Antibody mutations at the surface of a glutaredoxin domain

An aspartate stands in a loop just beyond a charged helix, and the antibody's heavy chain meets it with a salt bridge and hydrogen bonds while the light chain lies against the helix. The target is a glutaredoxin domain-containing protein from Chloroflexota, possibly just one domain of it, and the binder is an Fv. All structures and binding effects here are computed, not measured at the bench.

Target sequence: MPLTLVMINRTSGCPQSTLARRILDDLGVDYVEQHYDVDPAVRERLLRWTGFLSIPTLYVADGDPAQPISPPEPITPGTSPRGIDRGSMLTEPSTDQLLAWLRKHGLTRASEWVLG

Starting Fv: VH: EVQLQESGPSLVKPSQTLSLTCSVTGDSDSRLRQSWIRKFPGNKLEYMGYINLNGITYYHPSLKSRISITRDTSKNQYYLQLNSVTTEDTATYYCARGGLHYWGQGTSVTVSS VL: DIVLTQSPATLSVTPGDSVSLSCRASQSVDDRLHWYQQKSHESPRLLIKYATDLLSGIPSRFSGSGSGTDFTLSINSVETEDFGMYFCQQAKQKLYTFGGGTKLEIK

Predicted starting complex, target first:
Amino acid sequence: MPLTLVMINRTSGCPQSTLARRILDDLGVDYVEQHYDVDPAVRERLLRWTGFLSIPTLYVADGDPAQPISPPEPITPGTSPRGIDRGSMLTEPSTDQLLAWLRKHGLTRASEWVLG
Amino acid sequence: EVQLQESGPSLVKPSQTLSLTCSVTGDSDSRLRQSWIRKFPGNKLEYMGYINLNGITYYHPSLKSRISITRDTSKNQYYLQLNSVTTEDTATYYCARGGLHYWGQGTSVTVSS
Amino acid sequence: DIVLTQSPATLSVTPGDSVSLSCRASQSVDDRLHWYQQKSHESPRLLIKYATDLLSGIPSRFSGSGSGTDFTLSINSVETEDFGMYFCQQAKQKLYTFGGGTKLEIK
């Protein structure tokens, strides 16, 4: 099954979502963008997965863009999902965290983006 | 360093298929977006389409019935086929990688009887 | 399809002049607007990403501004090497589009 990268975002954007989008665009990695401020189902899933309205939240799917390829790995109750590699899902990553996670899923070779 | 080089015929007759190759060096990962762009006489650019990391293609609607973009990941090569060409397909053809950061030198193709 | 309209089509100037090139989008592209230079017999060269971000190695006399639908490329004190074609390109949609170009030529 080909992997689909999904990014949950907001239409009005924020600096962290803008950075993630620019990294994906520069690398030429295709993704599906979903907006929690427009789609209530996306908002509900985002809250369930992150405990907040934390964006950007990225995950890999293999058909239905509403379903990650695996449930995100659990995190300690009361802790933020920020920057934590949850297997199929990554929330509010740094540049290095995003590139490492993309490489792990075979979506890019991060060295190509930072070299040159 | 990523380098791209287009190759193929410089002259094609009307109604034939134009076939071009993009050879990519300095980057062995065939998973990045690879695009084809052409520049017409008169300096107009047209984004023809691309092939993504999964081998899925997206084509400009005006070309959809005639265009095919494929790849050979073992050779790090990307291919453009444009069927049923006319003189209006005369252009310089470029391949490009990622978000268009890397372009080939371009190859001039004339469609003439 | 997002249409990009560049104006003027041709700009004739003397080296040392300062110029501004316009790109207007038919609908908002946010900041996902890039500028390219193409000299005769060369491939396009990316100058500015995301409306304002100069690529490494591009002279500081080039600058970009704008967001949404109206964008400007400015060249402060044009040099002889700057003559050629300039194109804007939107990256809001998966299928990119380019503007019709502005030819910068010597007067």

Binder residues carry HC or LC for the heavy or light chain, and unprefixed residues belong to the target. Numbering runs sequentially along each chain and follows no antibody scheme. Each mutant is compared with the working design, the best so far.

We begin with HC p.Asn54Ile, in CDR-H2, where the asparagine has no persistent target contact. The mutation is predicted to be strongly affinity-reducing. The mutant cannot be placed reliably on the target, and the starting contacts do not explain why.

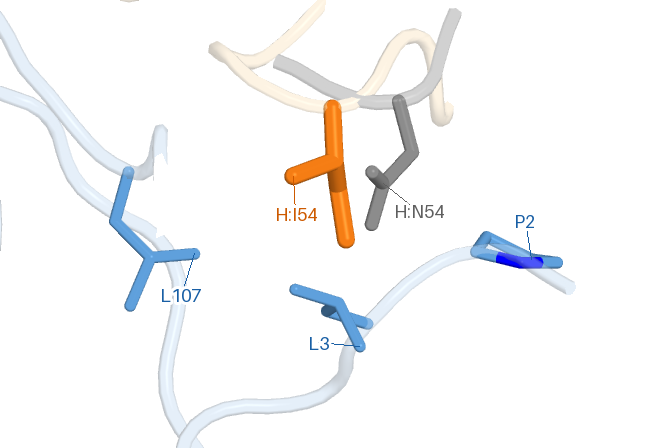
HC p.Asn54Ile overlaid on the earlier pose, with the old side chain gray, the new one orange, and target Pro2, Leu3 and Leu107 blue. Dashes in these pictures mark polar contacts in a single prediction; the text follows the consensus of the predictions, so the two can differ.

Next comes HC p.Arg31Leu/p.Leu32Ile/p.Leu53Gln with LC p.Asp31Glu. HC Arg31 has no steady partner, HC Leu32 grazes Leu27, HC Leu53 rests on Leu107, and LC Asp31 pairs with Arg22. One would expect this mutant to bind more tightly, and it becomes the working design. HC Leu31 brushes Leu107, HC Ile32 settles against Leu27, and HC Gln53 lies along Val29 and Asp30, hydrogen bonding to the latter's backbone. LC Glu31 keeps the salt bridge and adds packing. Elsewhere, HC Arg33 gains a main-chain hydrogen bond with Gly28, and LC Lys94 pairs with Asp30. A closer fit to the loop probably helps, though no single mutation can be credited.

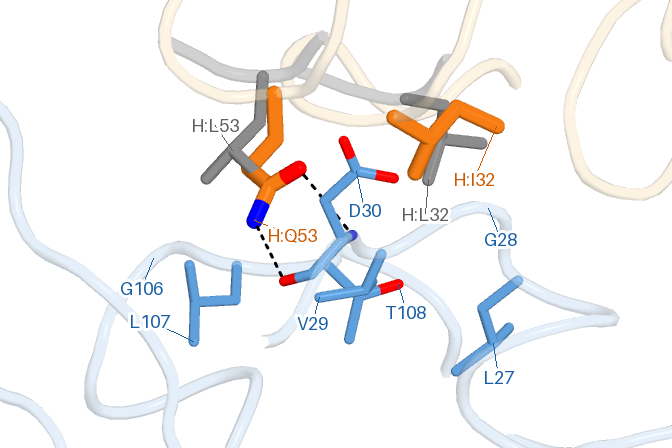
HC p.Leu32Ile/p.Leu53Gln with target Leu27 to Asp30 and Gly106 to Thr108.

LC p.Asp53Trp replaces a CDR-L2 aspartate that forms a salt bridge with Arg22. Under this mutation, predicted affinity moves downward. The tryptophan lies against Leu115 instead, and that hydrophobic contact apparently does not repay the lost charge pair.

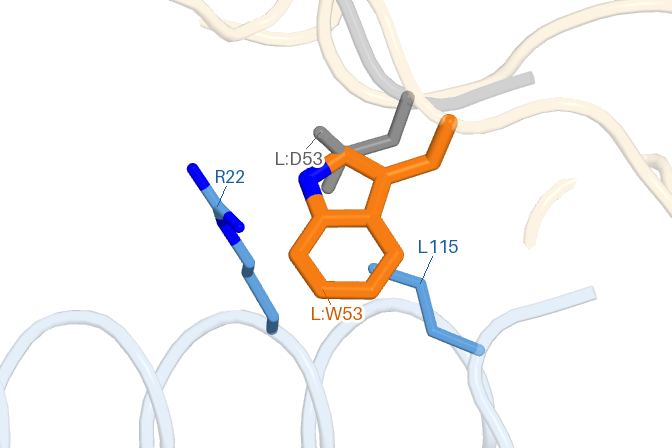
LC p.Asp53Trp with target Arg22 and Leu115.

Now take HC p.Asn54Phe/p.Gly99Tyr with LC p.Arg32Ala. In the working design, HC Asn54 touches Pro2 and bonds to the Leu3 backbone, HC Gly99 in CDR-H3 shares a main-chain hydrogen bond with Asp26, and LC Arg32 pairs with Asp25 while lying against the like-charged Arg21. Binding is expected to decrease sharply. No dependable pose emerges, so crowding by the new rings and loss of the salt bridge are only possible causes.

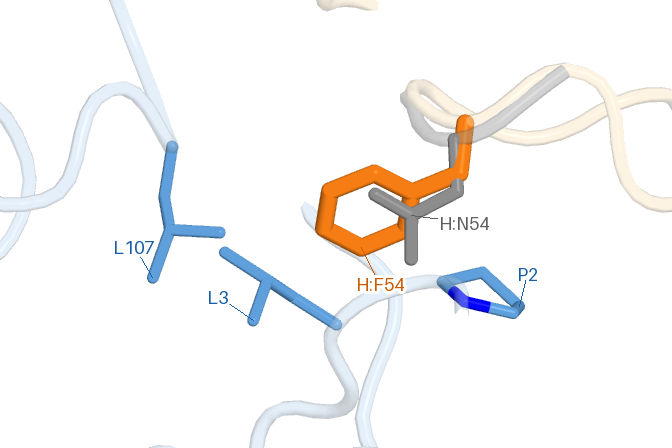
HC p.Asn54Phe with target Pro2, Leu3 and Leu107.

LC p.Tyr50Trp enlarges a CDR-L2 ring that contacts Arg22, Asp26 and Leu115 and hydrogen bonds to Asp26 and the Arg22 backbone. The prediction is roughly affinity-neutral, so the tyrosine stays. Tryptophan covers Arg22, Asp25 and Asp26 and still bonds to Asp26. HC Ser30 gains a bond to the Arg109 backbone, while LC Lys94 loses Asp30. Either aromatic donor seems to serve here.

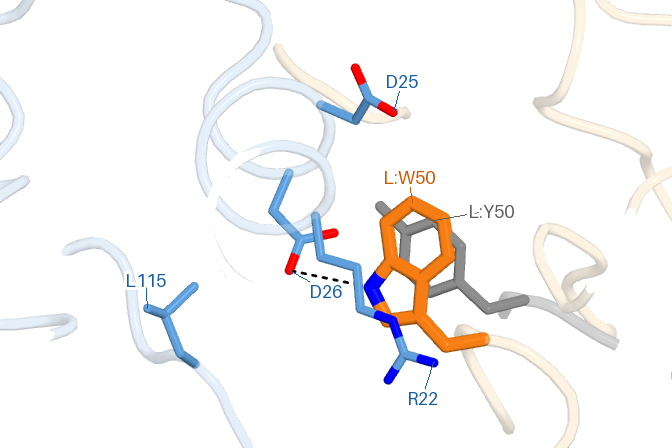
LC p.Tyr50Trp with target Arg22, Asp25, Asp26 and Leu115.

Consider HC p.Tyr50Phe with LC p.Asp53Tyr/p.Ser56Arg. HC Tyr50 packs against and hydrogen bonds to Asp30, LC Asp53 pairs with Arg22, and LC Ser56 has no regular partner. One would expect this mutant to bind more weakly than the working design. HC Phe50 loses Asp30, LC Tyr53 rests on Leu115 and Gly116, and LC Arg56 skims Val114. Trading polar anchors for contacts with the target's tail is the likely cost.

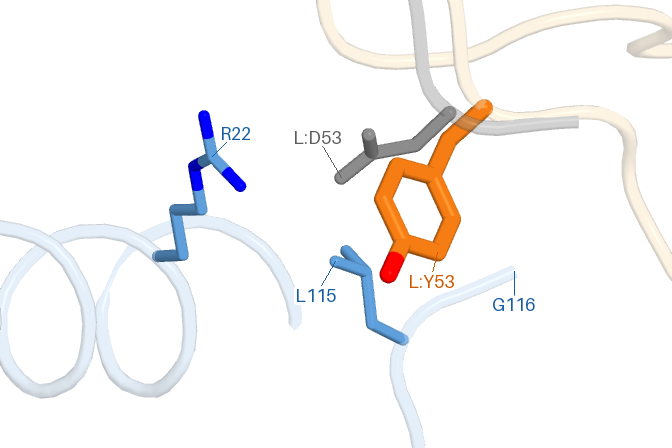
LC p.Asp53Tyr with target Arg22, Leu115 and Gly116.

LC p.Ala91Ile changes a CDR-L3 alanine that makes no lasting contact. Modelled affinity moves upward, and the mutation is carried forward. The isoleucine packs against Asp25, suggesting that the larger branched side chain fills space beside the helix that a methyl group cannot reach.

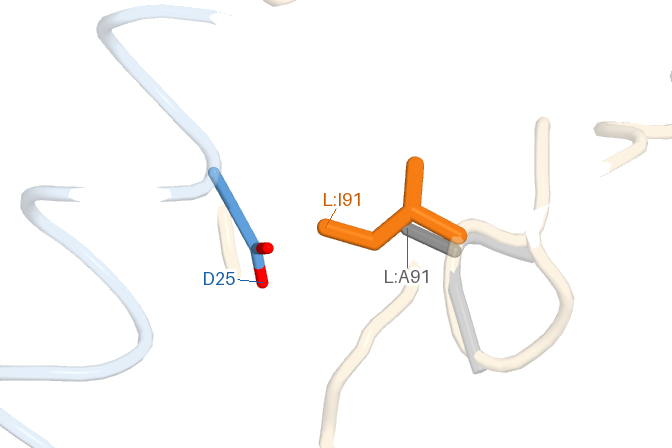
LC p.Ala91Ile with target Asp25.

HC p.Gln53Tyr/p.Tyr58Asn comes with LC p.Glu31Asp. HC Gln53 holds Val29 and Asp30, HC Tyr58 grazes Asp30, and LC Glu31 packs and pairs with Arg22. Binding is expected to decrease greatly. HC Tyr53 turns to Leu107 and the Leu3 backbone, HC Asn58 has no steady contact, and LC Asp31 keeps only the salt bridge. LC Arg32 gains a bridge to Glu33, but LC Lys94 now merely packs against Asp30, and the bonds from HC Arg33 to Gly28 and HC Asn54 to Leu3 disappear. The grip on the Asp30 loop seems to loosen.

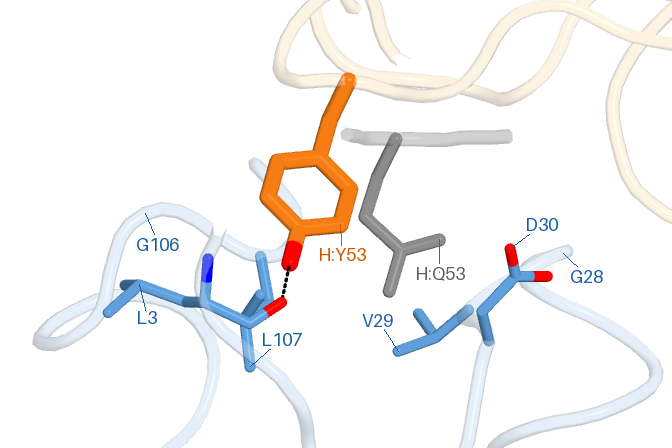
HC p.Gln53Tyr with target Leu3, Gly28 to Asp30, Gly106 and Leu107.

HC p.Gln34Lys/p.Thr57Ser/p.Leu100Gly alters one residue in each heavy-chain CDR, none in steady contact with the target. The set is predicted to be affinity-enhancing and joins the working design. The new residues make no steady contact either. However, HC Asp29 now hydrogen bonds to Thr108 and the Arg109 backbone, and HC Ser30 to Arg109, while LC Lys94 loses its bridge to Asp30. The effect looks indirect, perhaps a reseating of CDR-H1, and cannot be assigned to one mutation.

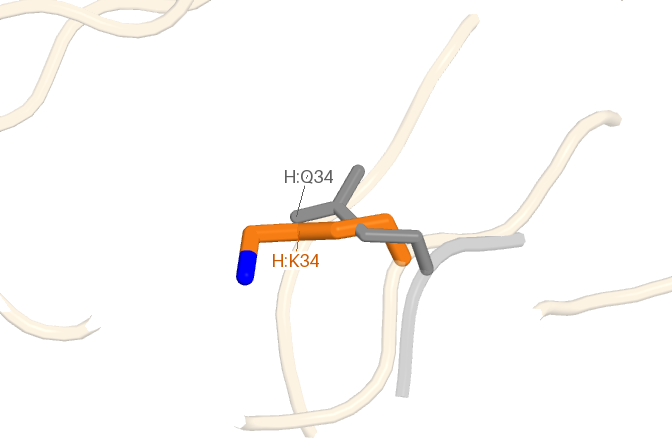
HC p.Gln34Lys, with no target residue near enough to draw.

HC p.Arg33Asn shortens the CDR-H1 residue that forms a salt bridge with Asp30 and lies on Gly28, bonded backbone to backbone. One would expect this mutant to bind far more weakly. Asparagine keeps the Gly28 contacts and adds a hydrogen bond there, but gives up the bridge. HC Leu31 also loses Arg109, HC Ile32 loses Thr108, and HC Gly99 loses its Asp26 bond. LC Lys94 pairs with Asp30 again, apparently a poor substitute for an arginine that may also help seat the heavy chain.

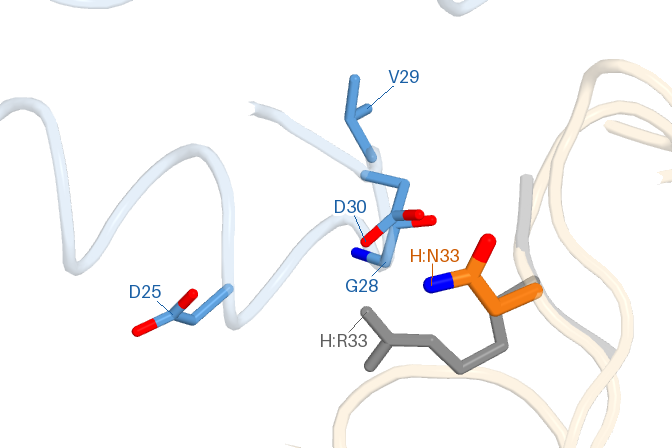
HC p.Arg33Asn with target Asp25 and Gly28 to Asp30.

In HC p.Ser28Trp/p.Ile32Val/p.Gln53Asn, the outgoing serine bonds through its backbone to Arg109, the isoleucine contacts Leu27 and Thr108, and the glutamine spans Val29, Asp30 and Leu107. Computed affinity moves steeply downward. HC Trp28 finds no partner, HC Val32 keeps only Leu27, and HC Asn53 just brushes Asp30 and Leu107. HC Ser30 and HC Leu31 also lose their hold on Arg109. The shortened side chains probably lack reach, although the tryptophan may contribute too.

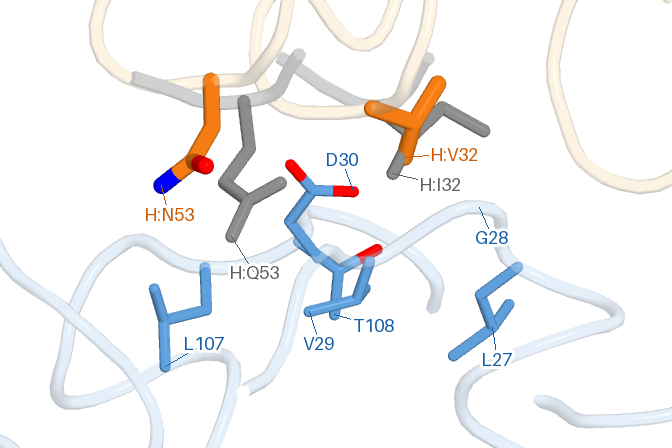
HC p.Ile32Val/p.Gln53Asn with target Leu27 to Asp30, Leu107 and Thr108.

HC p.Leu31Arg/p.Ile32Leu with LC p.Ile91Ala restores three starting residues. HC Leu31 currently lies across Gly106, Thr108 and Arg109, HC Ile32 against Leu27 and Thr108, and LC Ile91 against Asp25. Binding is expected to fall far below that of the working design. HC Leu32 keeps its partners, but HC Arg31 and LC Ala91 have none. The links from HC Ser30 to Arg109 and LC Arg32 to Glu33 go, while LC Asp53 picks up Leu115. Lost packing is a plausible cause, and an arginine near Arg109 may be repelled.

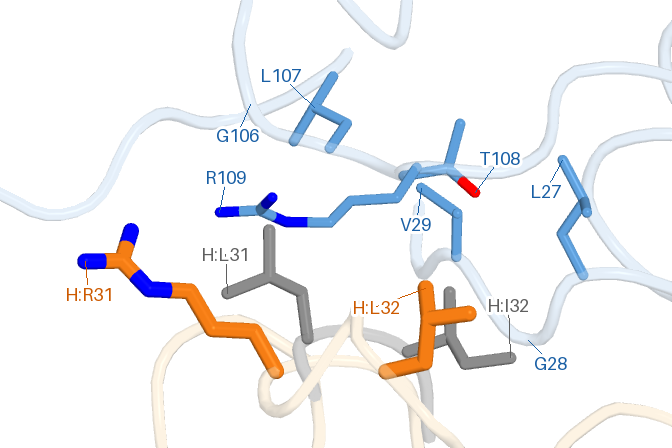
HC p.Leu31Arg/p.Ile32Leu with target Leu27 to Val29 and Gly106 to Arg109.

LC p.Asp53Thr puts a small neutral residue in place of the aspartate paired with Arg22. It is modelled as affinity-reducing. Threonine contacts Leu115, while HC Leu31 loses Arg109 and HC Ile32 loses Thr108. Since small and bulky replacements both fare worse, the missing charge is a likelier explanation than size.

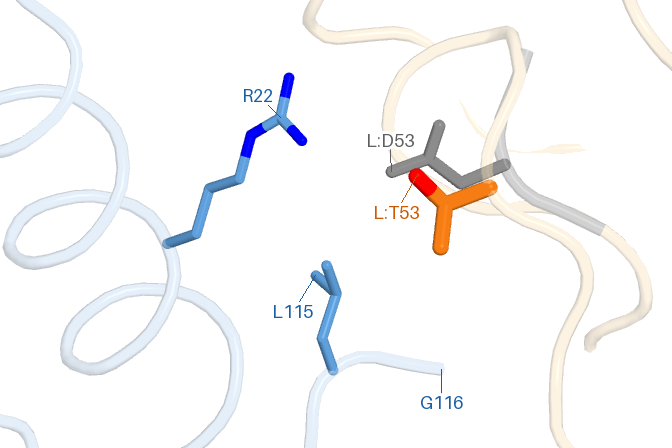
LC p.Asp53Thr with target Arg22, Leu115 and Gly116.

HC p.Asp29Ile/p.Tyr50Phe/p.Gly99Pro changes residues that all form hydrogen bonds: the aspartate with Thr108 and Arg109, the tyrosine with Asp30, and the glycine with Asp26. One would expect much weaker binding. HC Ile29 leaves the target, HC Phe50 only packs against Asp30, and HC Pro99 grazes Asp25. Neighbouring CDR-H1 contacts with Leu27, Gly106 and Arg109 go too. New contacts from HC Ile32 to Gly28, HC His101 to Asp26 and LC Lys94 to Asp30 seem not to compensate for removing a carboxylate, a hydroxyl and a backbone NH together.

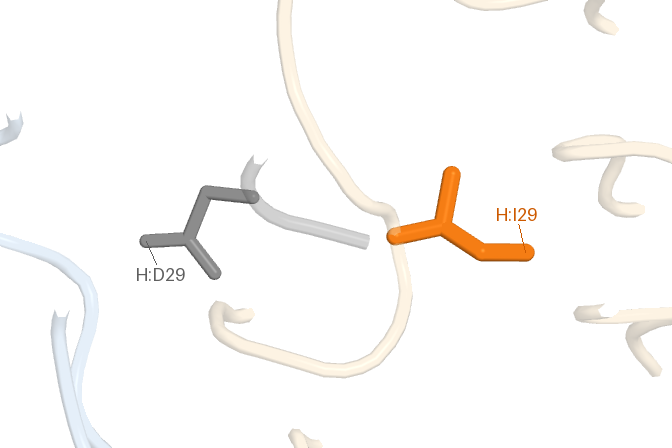
HC p.Asp29Ile, with the old binder overlaid on the new pose and no target residue near enough to draw.

HC p.Ser28Gly/p.Tyr50Phe/p.Asn52Leu replaces the serine whose backbone meets Arg109, along with the CDR-H2 tyrosine and asparagine that hydrogen bond to Asp30. Predicted affinity moves far downward. There is no trustworthy pose to inspect, but surrounding a carboxylate with nonpolar side chains would plausibly be costly.

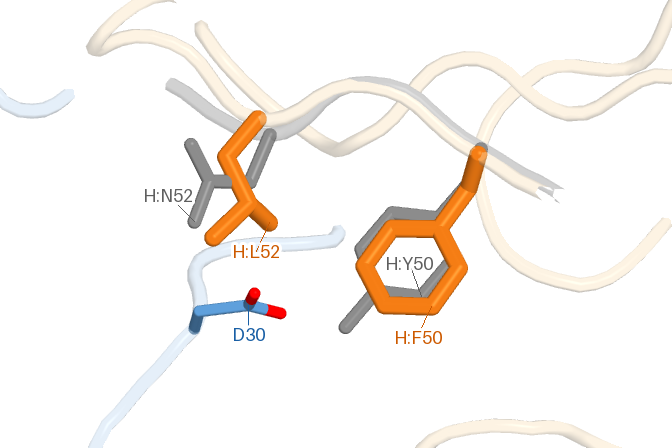
HC p.Tyr50Phe/p.Asn52Leu overlaid on the earlier pose, with target Asp30.

HC p.Leu31Met is combined with LC p.Leu55Gln/p.Ile91Arg. HC Leu31 covers Gly106, Thr108 and Arg109, LC Leu55 skims Gly116, and LC Ile91 rests on Asp25. Binding is expected to decrease sharply. HC Met31 only brushes Gly106 and Leu107, LC Gln55 has no steady contact, and LC Arg91 scarcely meets Asp25, forming no salt bridge despite its charge. HC Ser30, HC Ile32 and LC Arg32 lose contacts with Arg109, Thr108 and Glu33, respectively. Long flexible side chains may fit these patches less well than branched ones.

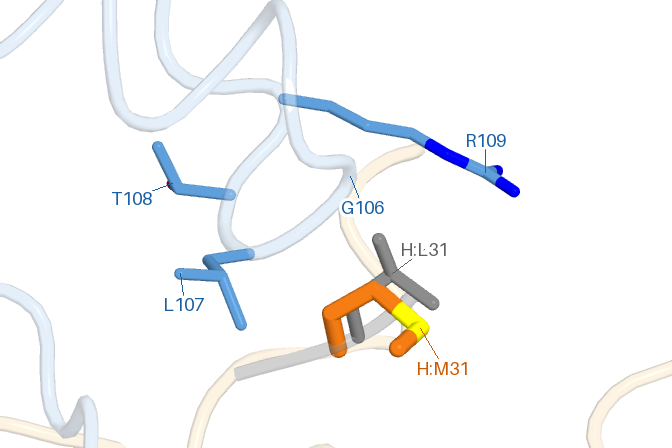
HC p.Leu31Met with target Gly106 to Arg109.

Take HC p.Tyr50Asn/p.Gln53Arg with LC p.Tyr50Asp. HC Tyr50 and HC Gln53 hydrogen bond to Asp30 and its backbone, and LC Tyr50 holds Arg22 and Asp26. The combination is predicted to be severely affinity-reducing. The complex cannot be modelled with confidence, so we can only suspect the loss of both rings and the placement of an acid near Asp26.

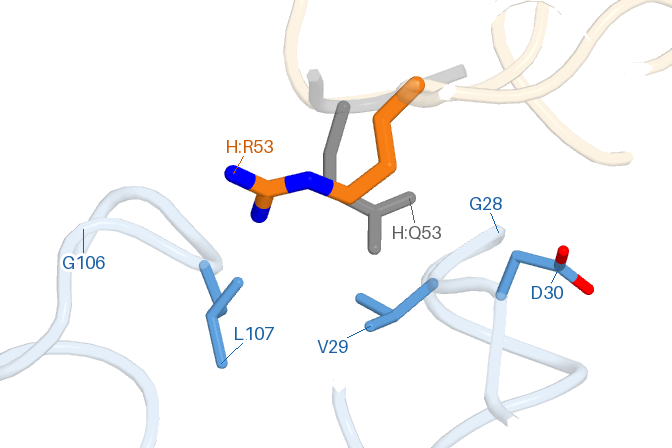
HC p.Gln53Arg with target Gly28 to Asp30, Gly106 and Leu107.

HC p.Ser28Gln/p.Arg33Asn/p.Gln53His exchanges the serine at Arg109, the arginine paired with Asp30 and the glutamine bonded to the Asp30 backbone. One would expect this mutant to bind more weakly. HC Gln28 grazes Arg109, HC Asn33 holds Gly28 and packs against Asp30, and HC His53 contacts Leu107 and bonds to the Leu3 backbone. HC Ile32 trades Thr108 for Gly28. LC Lys94 pairs with Asp30 and bonds to the Tyr31 backbone, which may help explain why the predicted loss is smaller than with HC p.Arg33Asn alone.

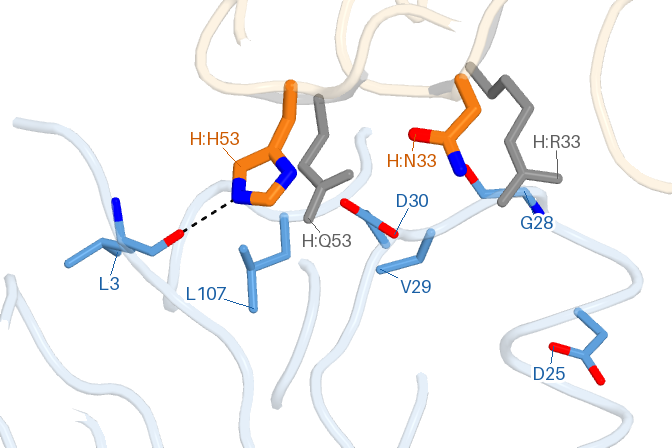
HC p.Arg33Asn/p.Gln53His with target Leu3, Asp25, Gly28 to Asp30 and Leu107.

The best design overall carries HC p.Arg31Leu/p.Leu32Ile/p.Gln34Lys/p.Leu53Gln/p.Thr57Ser/p.Leu100Gly and LC p.Asp31Glu/p.Ala91Ile. It is predicted to bind far better than the start, with a confidently modelled interface.

Final Fv: VH: EVQLQESGPSLVKPSQTLSLTCSVTGDSDSLIRKSWIRKFPGNKLEYMGYINQNGISYYHPSLKSRISITRDTSKNQYYLQLNSVTTEDTATYYCARGGGHYWGQGTSVTVSS VL: DIVLTQSPATLSVTPGDSVSLSCRASQSVDERLHWYQQKSHESPRLLIKYATDLLSGIPSRFSGSGSGTDFTLSINSVETEDFGMYFCQQIKQKLYTFGGGTKLEIK

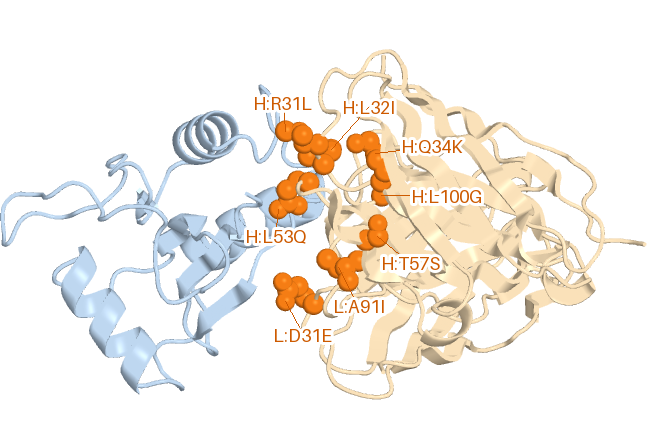
The final complex, with the target pale blue, the binder pale orange, and side chains that differ from the start as orange spheres.

The predictions favor a polar surround for target Asp30: a positive charge from HC Arg33, hydrogen bonds from HC Tyr50 and HC Asn52, and HC Gln53 reaching the backbone. Of these, only the arginine was tested alone. Beside them, the favored design sets branched HC Leu31 and HC Ile32 against Leu27 and the Gly106 to Arg109 loop, with polar HC Asp29 and HC Ser30 bonding to that loop. It keeps HC Asn54 and HC Gly99 against the target backbone.

Along the helix, the predictions favor acids at LC 31 and LC 53 for Arg22, an aromatic hydrogen-bond donor at LC 50 alongside LC Lys49 for Asp26, and isoleucine at LC 91 against Asp25. They disfavor trading salt bridges for packing on the target's tail, stripping polar groups from around Asp30, making HC 54 hydrophobic, and replacing the well-fitted branched residues with shorter or more flexible ones.